Student: The target is a BRO-N domain-containing protein from Acetobacter, possibly just one domain: MGFGPKELHRQNGEPWWVLADVCKVLEIGNAPMAAKGLDEDERGAISITDTIGRLQHMTAINERGLYSLVLTSRKPSAR

The starting binder is a nanobody: QVQLQESGGGLVQPGGSLRLSCAASGSDFSRSYAGWYRQAPGKQREPVAISFSPDTTSYAEPVKGRFTISRDNAQNKVYLQMNSLKPEDTAVYYCWLLDPARLTRSWGQGTQVTVSS

A model of the two together, with the target as the first chain:
């Protein structure tokens, strides 16, 4: 099972997160739209090896991007 | 598993003050983002004040200068001091926690704040 926690990834000591994973935890349904709202220095790409060993290039955000998504996230309700 | 419990809500007159408290159990949240969201009737839940670290906080524009977030990491608590309250601040206030290393998020049950004469 490829569960794995949605981990931060580090490049040159800087934390990066896969955008899709952040959007899932923040319940943001349109990741490409969320990415458009970020400054260019808040987003980028990282390479992740998938479970069958292939290199995948994923849209990622840095910590400032994470702050921005947290601060603009809105939810209809909580249970 | 992290559980969050808010307290300190209530009814207060305009211009008054309240201090909300949120206790976390089940983890050390010193490395977590912590804060407060609110939801007024008929509106979406919105961020009010978020402490990303001891040195990095953000406030929603309508509350800047009136609300102050703080935390006590030794007791696993986060606070929201709300001064100069207005009827527009009436809402259910939710404590919120995100562990950025694991991308896990928790909400409290909410505490009602009502600002009315």
């Amino acid at each position: 099972m490829g569960f794995g926690p949605k981990e931060l990834h580090r490049q040159n000591g800087e934390p990066w997160w896969v955008l899709a994973d952040v959007c899932k935890v923040l319940e943001i349904g349109n990741a490409p739209m969320a990415a458009k709202g970020l400054d260019e220095d808040e987003r980028g790409a990282i390479s992740i090896t998938d479970t069958i060993g292939r290199l995948q290039h994923m849209t990622a955000i840095n910590e400032r991007g994470l702050y921005s998504l947290v601060l603009t996230s809105r939810k209809p309700s909580a249970r | 598993q992290v559980q969050l419990q808010e307290s300190g809500g209530g009814l207060v007159q305009p211009g008054g003050s309240l201090r909300l408290s949120c206790a976390a159990s089940g983890s050390d949240f010193s490395r977590s983002y912590a804060g407060w969201y609110r939801q007024a009737p008929g509106k979406q839940r919105e961020p009010v004040a978020i402490s990303f670290s001891p040195d990095t906080t953000s406030y929603a524009e309508p509350v800047k200068g009136r609300f102050t977030i703080s935390r006590d990491n030794a007791q696993n608590k986060v606070y929201l001091q709300m001064n100069s309250l207005k009827p527009e601040d009436t809402a259910v206030y939710y404590c919120w926690l995100l562990d950025p290393a694991r991308l896990t998020r928790s909400w409290g049950q909410g505490t009602q704040v009502t600002v009315s004469s």

How does it sit?

Tutor: Structures and binding effects here all come from computation, not experiment. Numbering runs sequentially along each chain. In the binder's CDR1 and CDR2, Y33 and F52 lie against the target helix bearing L66, Y67, V70 and L71. CDR3 places L103 among target K6, W17, D21, V22 and V25, while framework residues reach target R74 and K75.

Student: What does F52→Y + S58→R + L103→I + R105→G do? Besides the F52 and L103 contacts, S58 touches target L71, and R105 binds target V25 and E27.

Tutor: Predicted affinity decreases sharply, and no reliable pose emerges. Branching near the backbone may make I103 fit poorly, but any of the four replacements could be responsible.

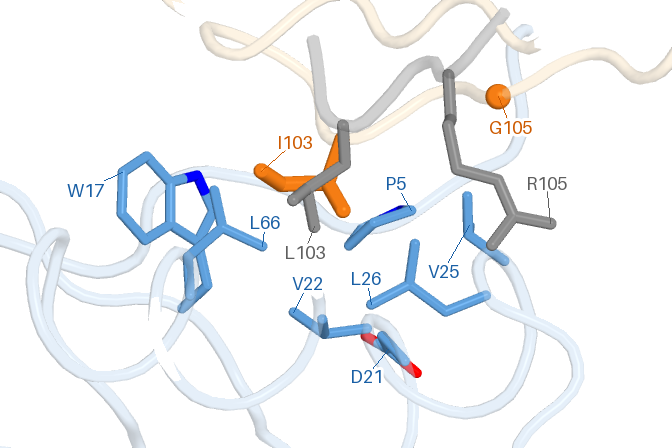
L103→I + R105→G near target W17, V22 and V25, with old side chains gray, new ones orange and target residues blue. In every panel, a dashed line is a polar contact in that particular model; the discussion ignores those that don't recur across predictions.

Student: And S58→D + P100→L + A101→S? S58 touches target L71, P100's backbone hydrogen-bonds to target W17, and A101 grazes target residues 6–8.

Tutor: This mutant is predicted to bind better and becomes the best design so far. D58 forms a salt bridge with target R74, L100 adds packing against target W17 and L66, and S101 makes backbone hydrogen bonds with target K6 and E7. The pose shifts, pairing binder R31 with target E7. These gains apparently outweigh losses such as binder Y33's hydrogen bond to target E63.

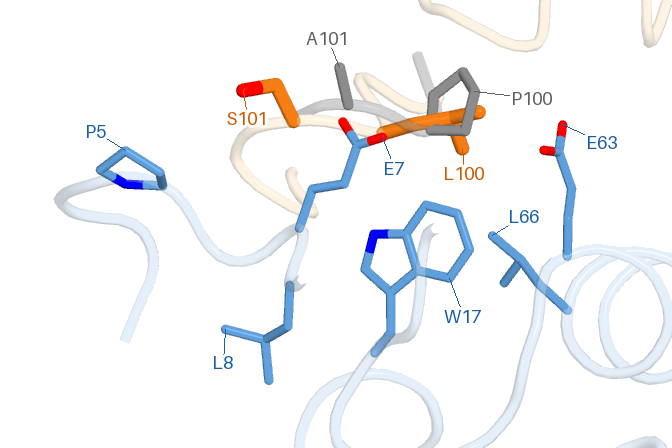
P100→L + A101→S near target E7, W17 and L66.

Student: What about Y33→L + L100→W + S101→Y + L103→I? Y33 now rests on target L66 and V70, and the others hold the target's K6 and W17 region.

Tutor: The modelled interaction gets much weaker, with no dependable pose. Two new aromatic rings may crowd CDR3.

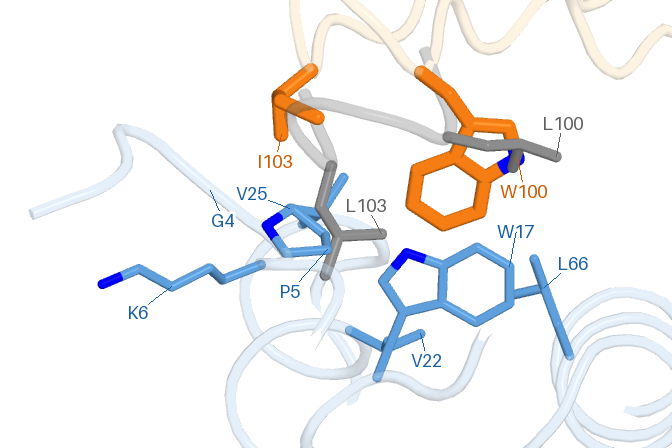
L103→I + L100→W near target K6, W17 and V22.

Student: Y33→E + D58→R + L100→A + L103→Y? D58 pairs with target R74, and the others supply hydrophobic packing.

Tutor: The predicted effect is strongly negative, and the placement is uncertain. Plausibly, R58 repels target R74 while E33 brings charge to a nonpolar patch.

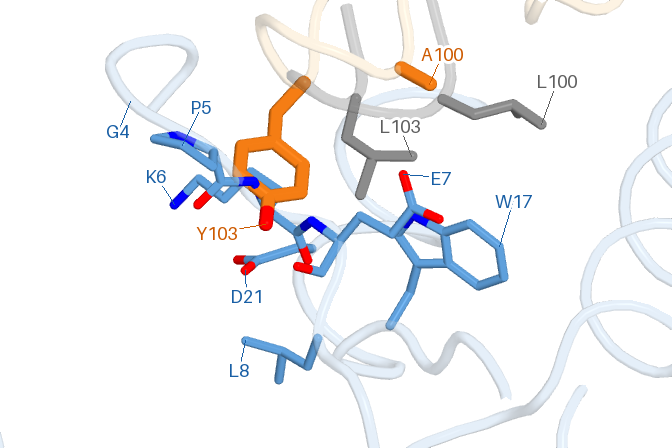
L103→Y + L100→A, overlaid on the earlier pose, near target K6, W17 and D21.

Student: R31→N + Y33→F + D58→G + S101→V? R31 and S101 bind target E7, Y33 meets target L66 and V70, and D58 meets target L71 and R74.

Tutor: Predicted affinity decreases. In a shifted pose, F33 adds target Y67, but the salt bridges from 31 and 58 and the backbone bonds from 101 disappear, probably costing more than the packing repays.

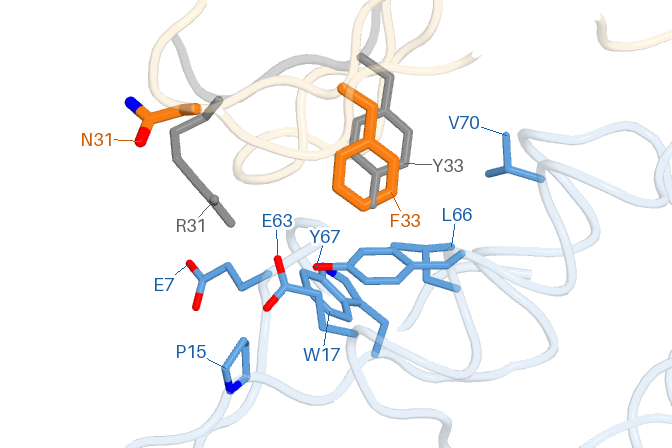
Y33→F + R31→N near target E7, L66 and Y67.

Student: Y33→V + L98→I + S101→E? These touch target L66 and V70, V25, and K6 and E7, respectively.

Tutor: By the model, it is far less likely to bind and has no convincing pose. E101 might repel target E7.

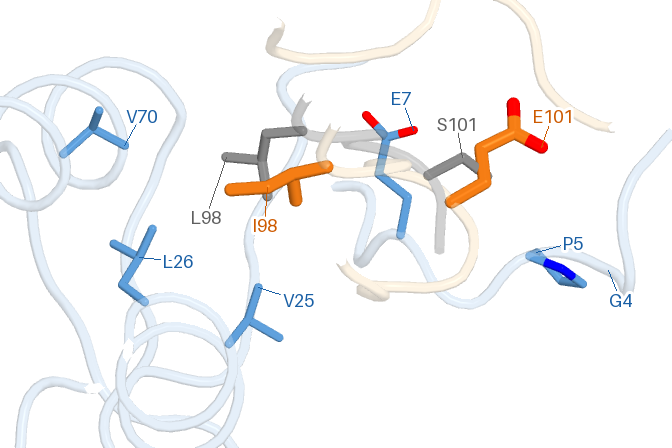
S101→E + L98→I near target E7, V25 and L26.

Student: S30→A + P54→V + T56→Q + D99→E? Only T56 has a steady contact, with target Y67.

Tutor: The predicted effect is positive, so all four carry forward. Q56 still lies against target Y67 and the others remain unengaged, so the contacts don't explain the gain.

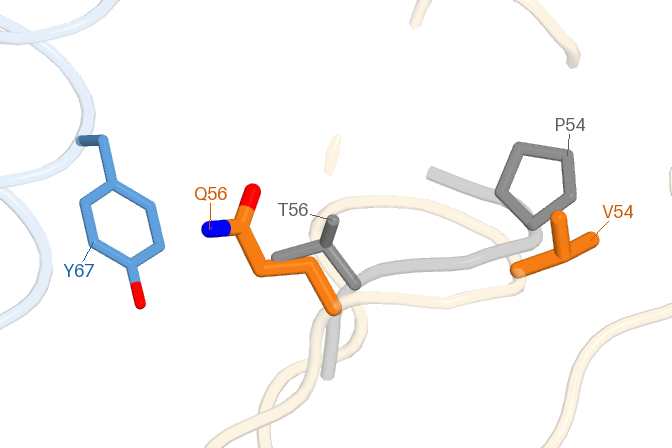
T56→Q + P54→V near target Y67.

Student: F52→S + D58→L + R102→N + R105→K? F52 covers target Y67, V70 and L71, D58 pairs with target R74, R102 touches target G4, and R105 binds target V25 and E27.

Tutor: It is predicted to bind much worse, without a trustworthy pose. Losing F52's ring is one suspect, since serine cannot cover that hydrophobic surface.

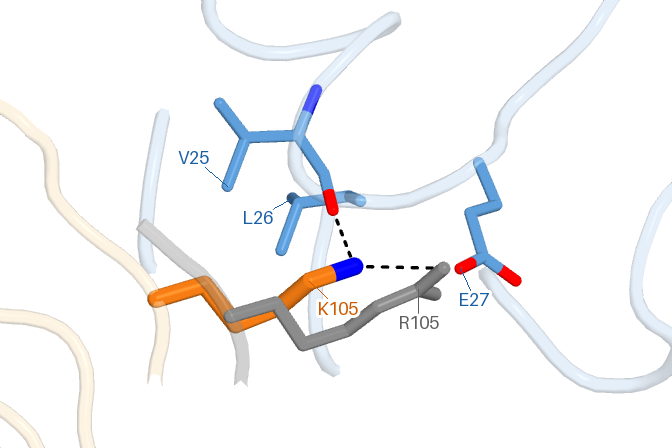
R105→K near target V25 and E27.

Student: A30→S + D58→S + L100→P? A30 has no steady partner, D58 contacts target L71 and R74, and L100 bonds to target W17.

Tutor: Predicted affinity drops steeply, and no pose is credible. All three restore starting residues, suggesting that the other accumulated replacements depend on at least one of the residues removed.

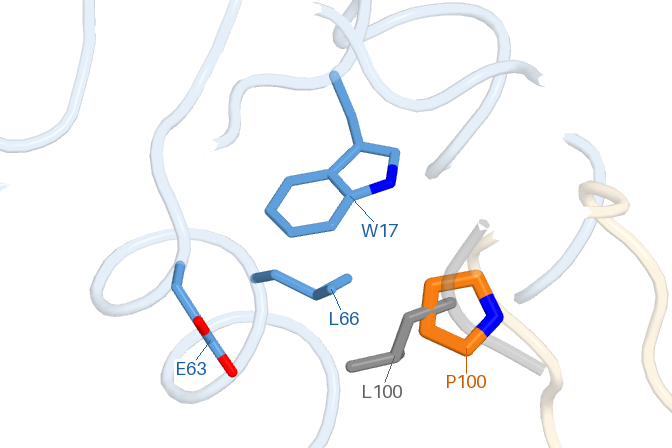
L100→P, overlaid on the earlier pose, near target W17 and L66.

Student: Y33→I + A34→V + T104→I + R105→G? Y33 meets target L66 and V70, A34 has no steady partner, T104 brushes target V25, and R105 binds target V25 and E27.

Tutor: The modelled interaction gets stronger, making this the best design so far. I33 touches target Y67, binder W96 gains target L26 and V70, and binder L100 regains target L66. Smaller residues at 33 and 105 may let these hydrophobic surfaces settle together, offsetting R105's lost salt bridge.

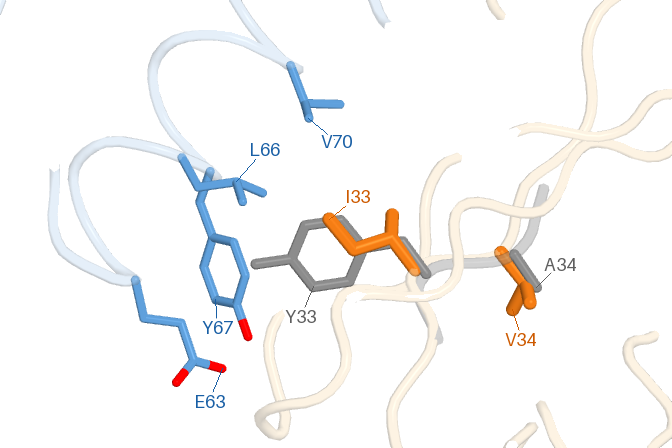
Y33→I + A34→V near target L66, Y67 and V70.

Student: I50→M + Y59→R + L103→F? I50 grazes target V70, Y59 has no steady partner, and L103 sits among target K6, W17, D21 and V22.

Tutor: The predicted effect is heavily negative, leaving no reliable pose. As with isoleucine and tyrosine, phenylalanine may be the wrong shape at 103.

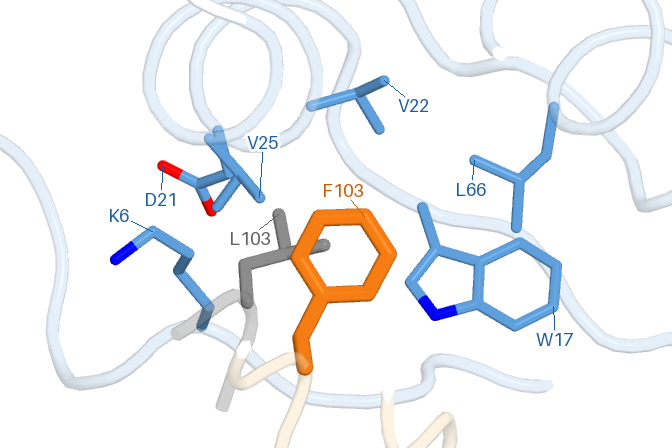
L103→F near target W17, D21 and V22.

Student: R31→K + Y59→I + L100→I + R102→M? R31 pairs with target E7, Y59 is unengaged, L100 meets target W17 and L66, and R102 brushes target K6.

Tutor: It is less likely to bind, by the model. K31 keeps the salt bridge and I100 keeps both partners, so the contacts offer no clear reason.

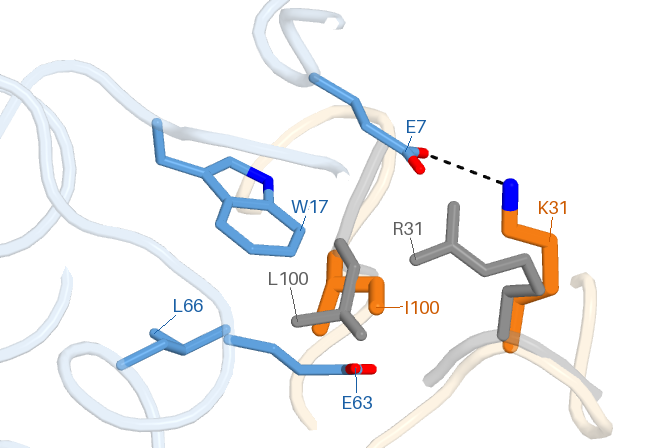
L100→I + R31→K near target E7, W17 and L66.

Student: V54→T + D58→Y + I104→N? V54 is unengaged, D58's only steady partner is now target L71, and I104 grazes target V25.

Tutor: This one is predicted to bind worse, though the contacts hardly change. Y58 still touches target L71, but perhaps a negative charge near target R74 helps even without a steady bridge.

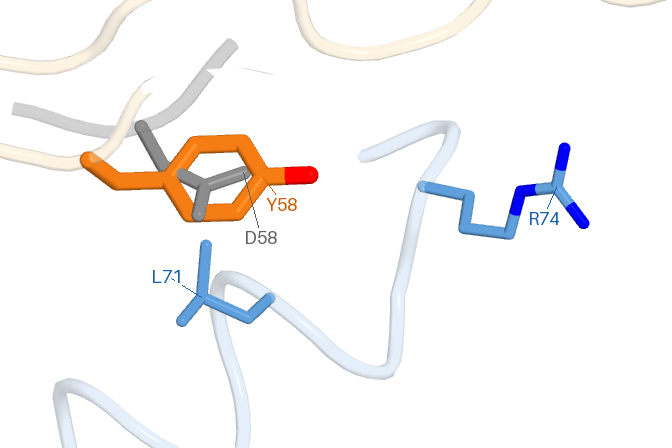
D58→Y near target L71 and R74.

Student: V54→E + D58→S + L100→P + S101→D? V54 is unengaged, and the others meet target L71, W17 and L66, and K6 and E7, respectively.

Tutor: Predicted affinity decreases greatly, with the pose unresolved. Proline may give up leucine's packing, and D101 could repel target E7.

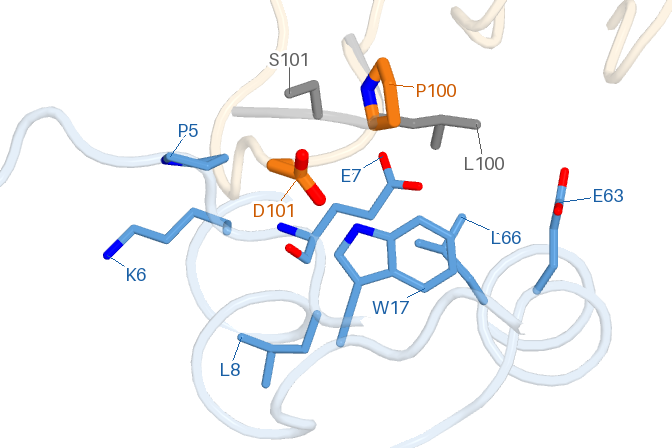
L100→P + S101→D, overlaid on the earlier pose, near target E7, W17 and L66.

Student: I33→F + V54→P + I104→V? I33 touches target Y67, V54 is unengaged, and I104 brushes target V25.

Tutor: The modelled interaction gets weaker. F33 adds target L66 and V70, but binder W96 loses target L26 and binder L100 loses target L66. The ring may gain contacts at its neighbours' expense.

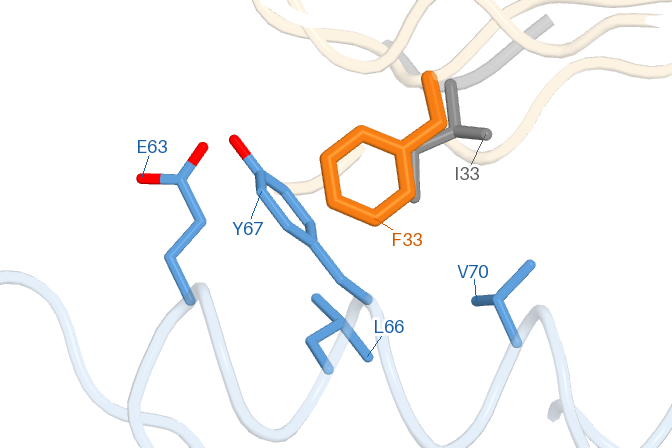
I33→F near target L66, Y67 and V70.

Student: R31→N + S53→D + I104→Y? R31 pairs with target E7, S53 has no steady partner, and I104 skims target V25.

Tutor: The mutant is predicted to bind far worse. None of the new residues holds a contact, and binder S101 loses its bond to target K6. The R31 bridge may help steady that target loop.

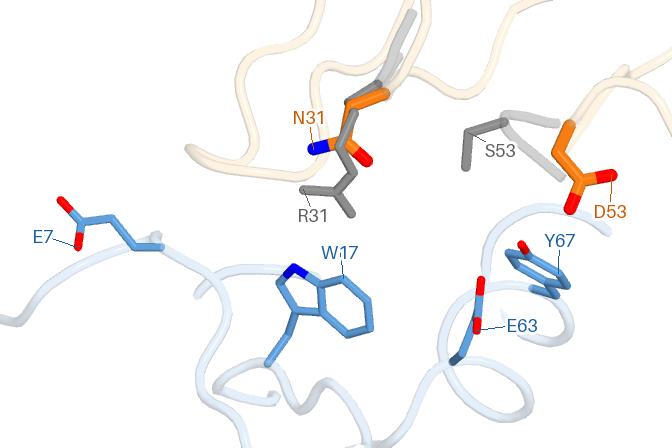
R31→N + S53→D near target E7 and Y67.

Student: I50→S + R102→N + L103→I + G105→K? L103 sits against target W17 and its neighbours, and the others graze target V70, K6 and V25, respectively.

Tutor: The model finds binding much less likely and settles on no pose. Losing L103's fit is again plausible, though never tested alone.

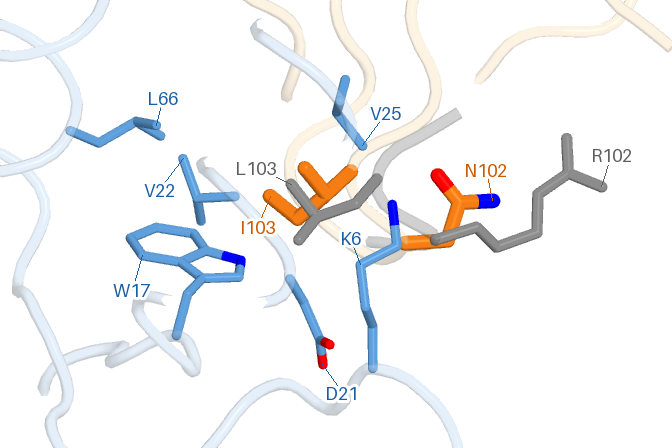
L103→I + R102→N near target K6, W17 and V22.

Student: D55→G + T57→I + D58→S? Only D58 has a steady partner, target L71.

Tutor: The predicted effect is strongly negative. S58 hardly reaches target L71, and two negative charges are gone. That may matter near target R74, but so small a contact change doesn't fully explain the drop.

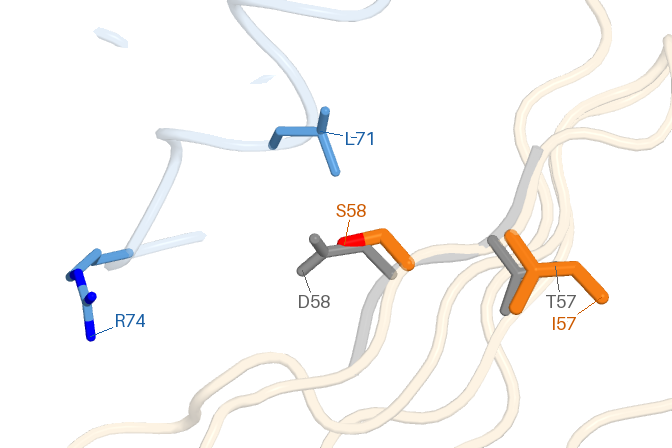
D58→S + T57→I near target L71 and R74.

Student: R31→H + S53→G + D58→E? R31 pairs with target E7, S53 is unengaged, and D58 touches target L71.

Tutor: Predicted affinity falls a long way. E58 keeps target L71 and binder L103 gains target V25, but the E7 bridge vanishes, along with binder S101's bond to target K6 and L100's packing on target L66. Mostly uncharged, histidine is probably a poor substitute for arginine.

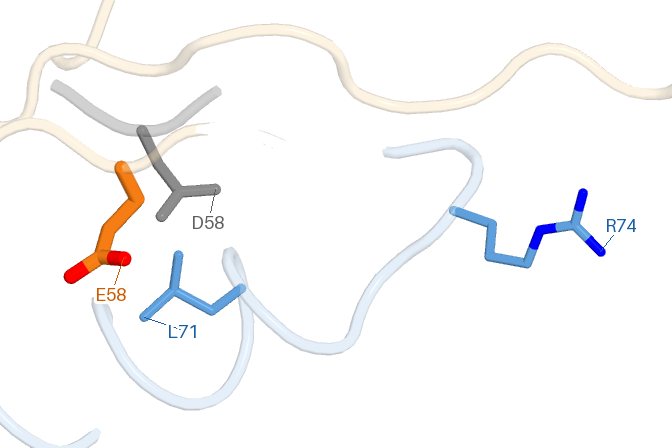
D58→E near target L71 and R74.

Student: Which design comes out best overall?

Tutor: The one reached with Y33→I + A34→V + T104→I + R105→G, which also keeps S58→D + P100→L + A101→S and S30→A + P54→V + T56→Q + D99→E. It is predicted to bind far better than the start, with moderate confidence in its interface: QVQLQESGGGLVQPGGSLRLSCAASGSDFARSIVGWYRQAPGKQREPVAISFSVDQTDYAEPVKGRFTISRDNAQNKVYLQMNSLKPEDTAVYYCWLLELSRLIGSWGQGTQVTVSS

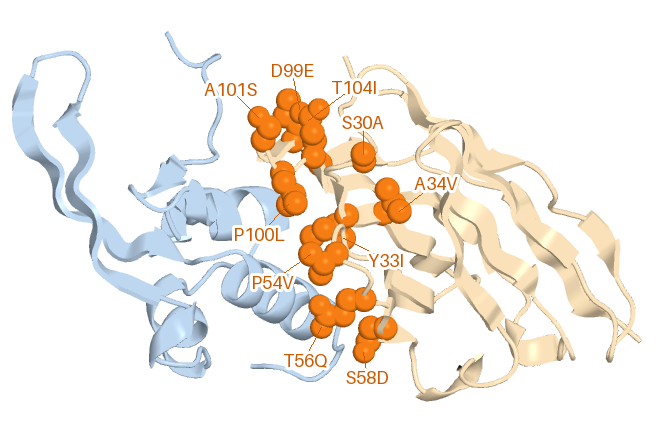
The final complex, with the target pale blue, the binder pale orange and side chains that differ from the start as orange spheres.

Student: So what does this target want from a binder?

Tutor: Replacements always came in groups, so individual preferences are inferences. The predictions favor hydrophobic cover of the target's L66–L71 helix by binder I33, F52, W96 and L100, with Q56 and D58 alongside. They favor leucine at 103 against target W17 and V22, and L98 against target V25. At the target's K6–E7 loop, they favor arginine at binder 31 for the salt bridge and a small serine at 101 for backbone bonding.

They disfavor reshaping 103, replacing F52 or D58, removing the positive charge at 31, returning to proline at 100, and putting acidic or bulky residues at 101. Extra contacts from a ring at 33 appear not to be worth disturbing the packing around it.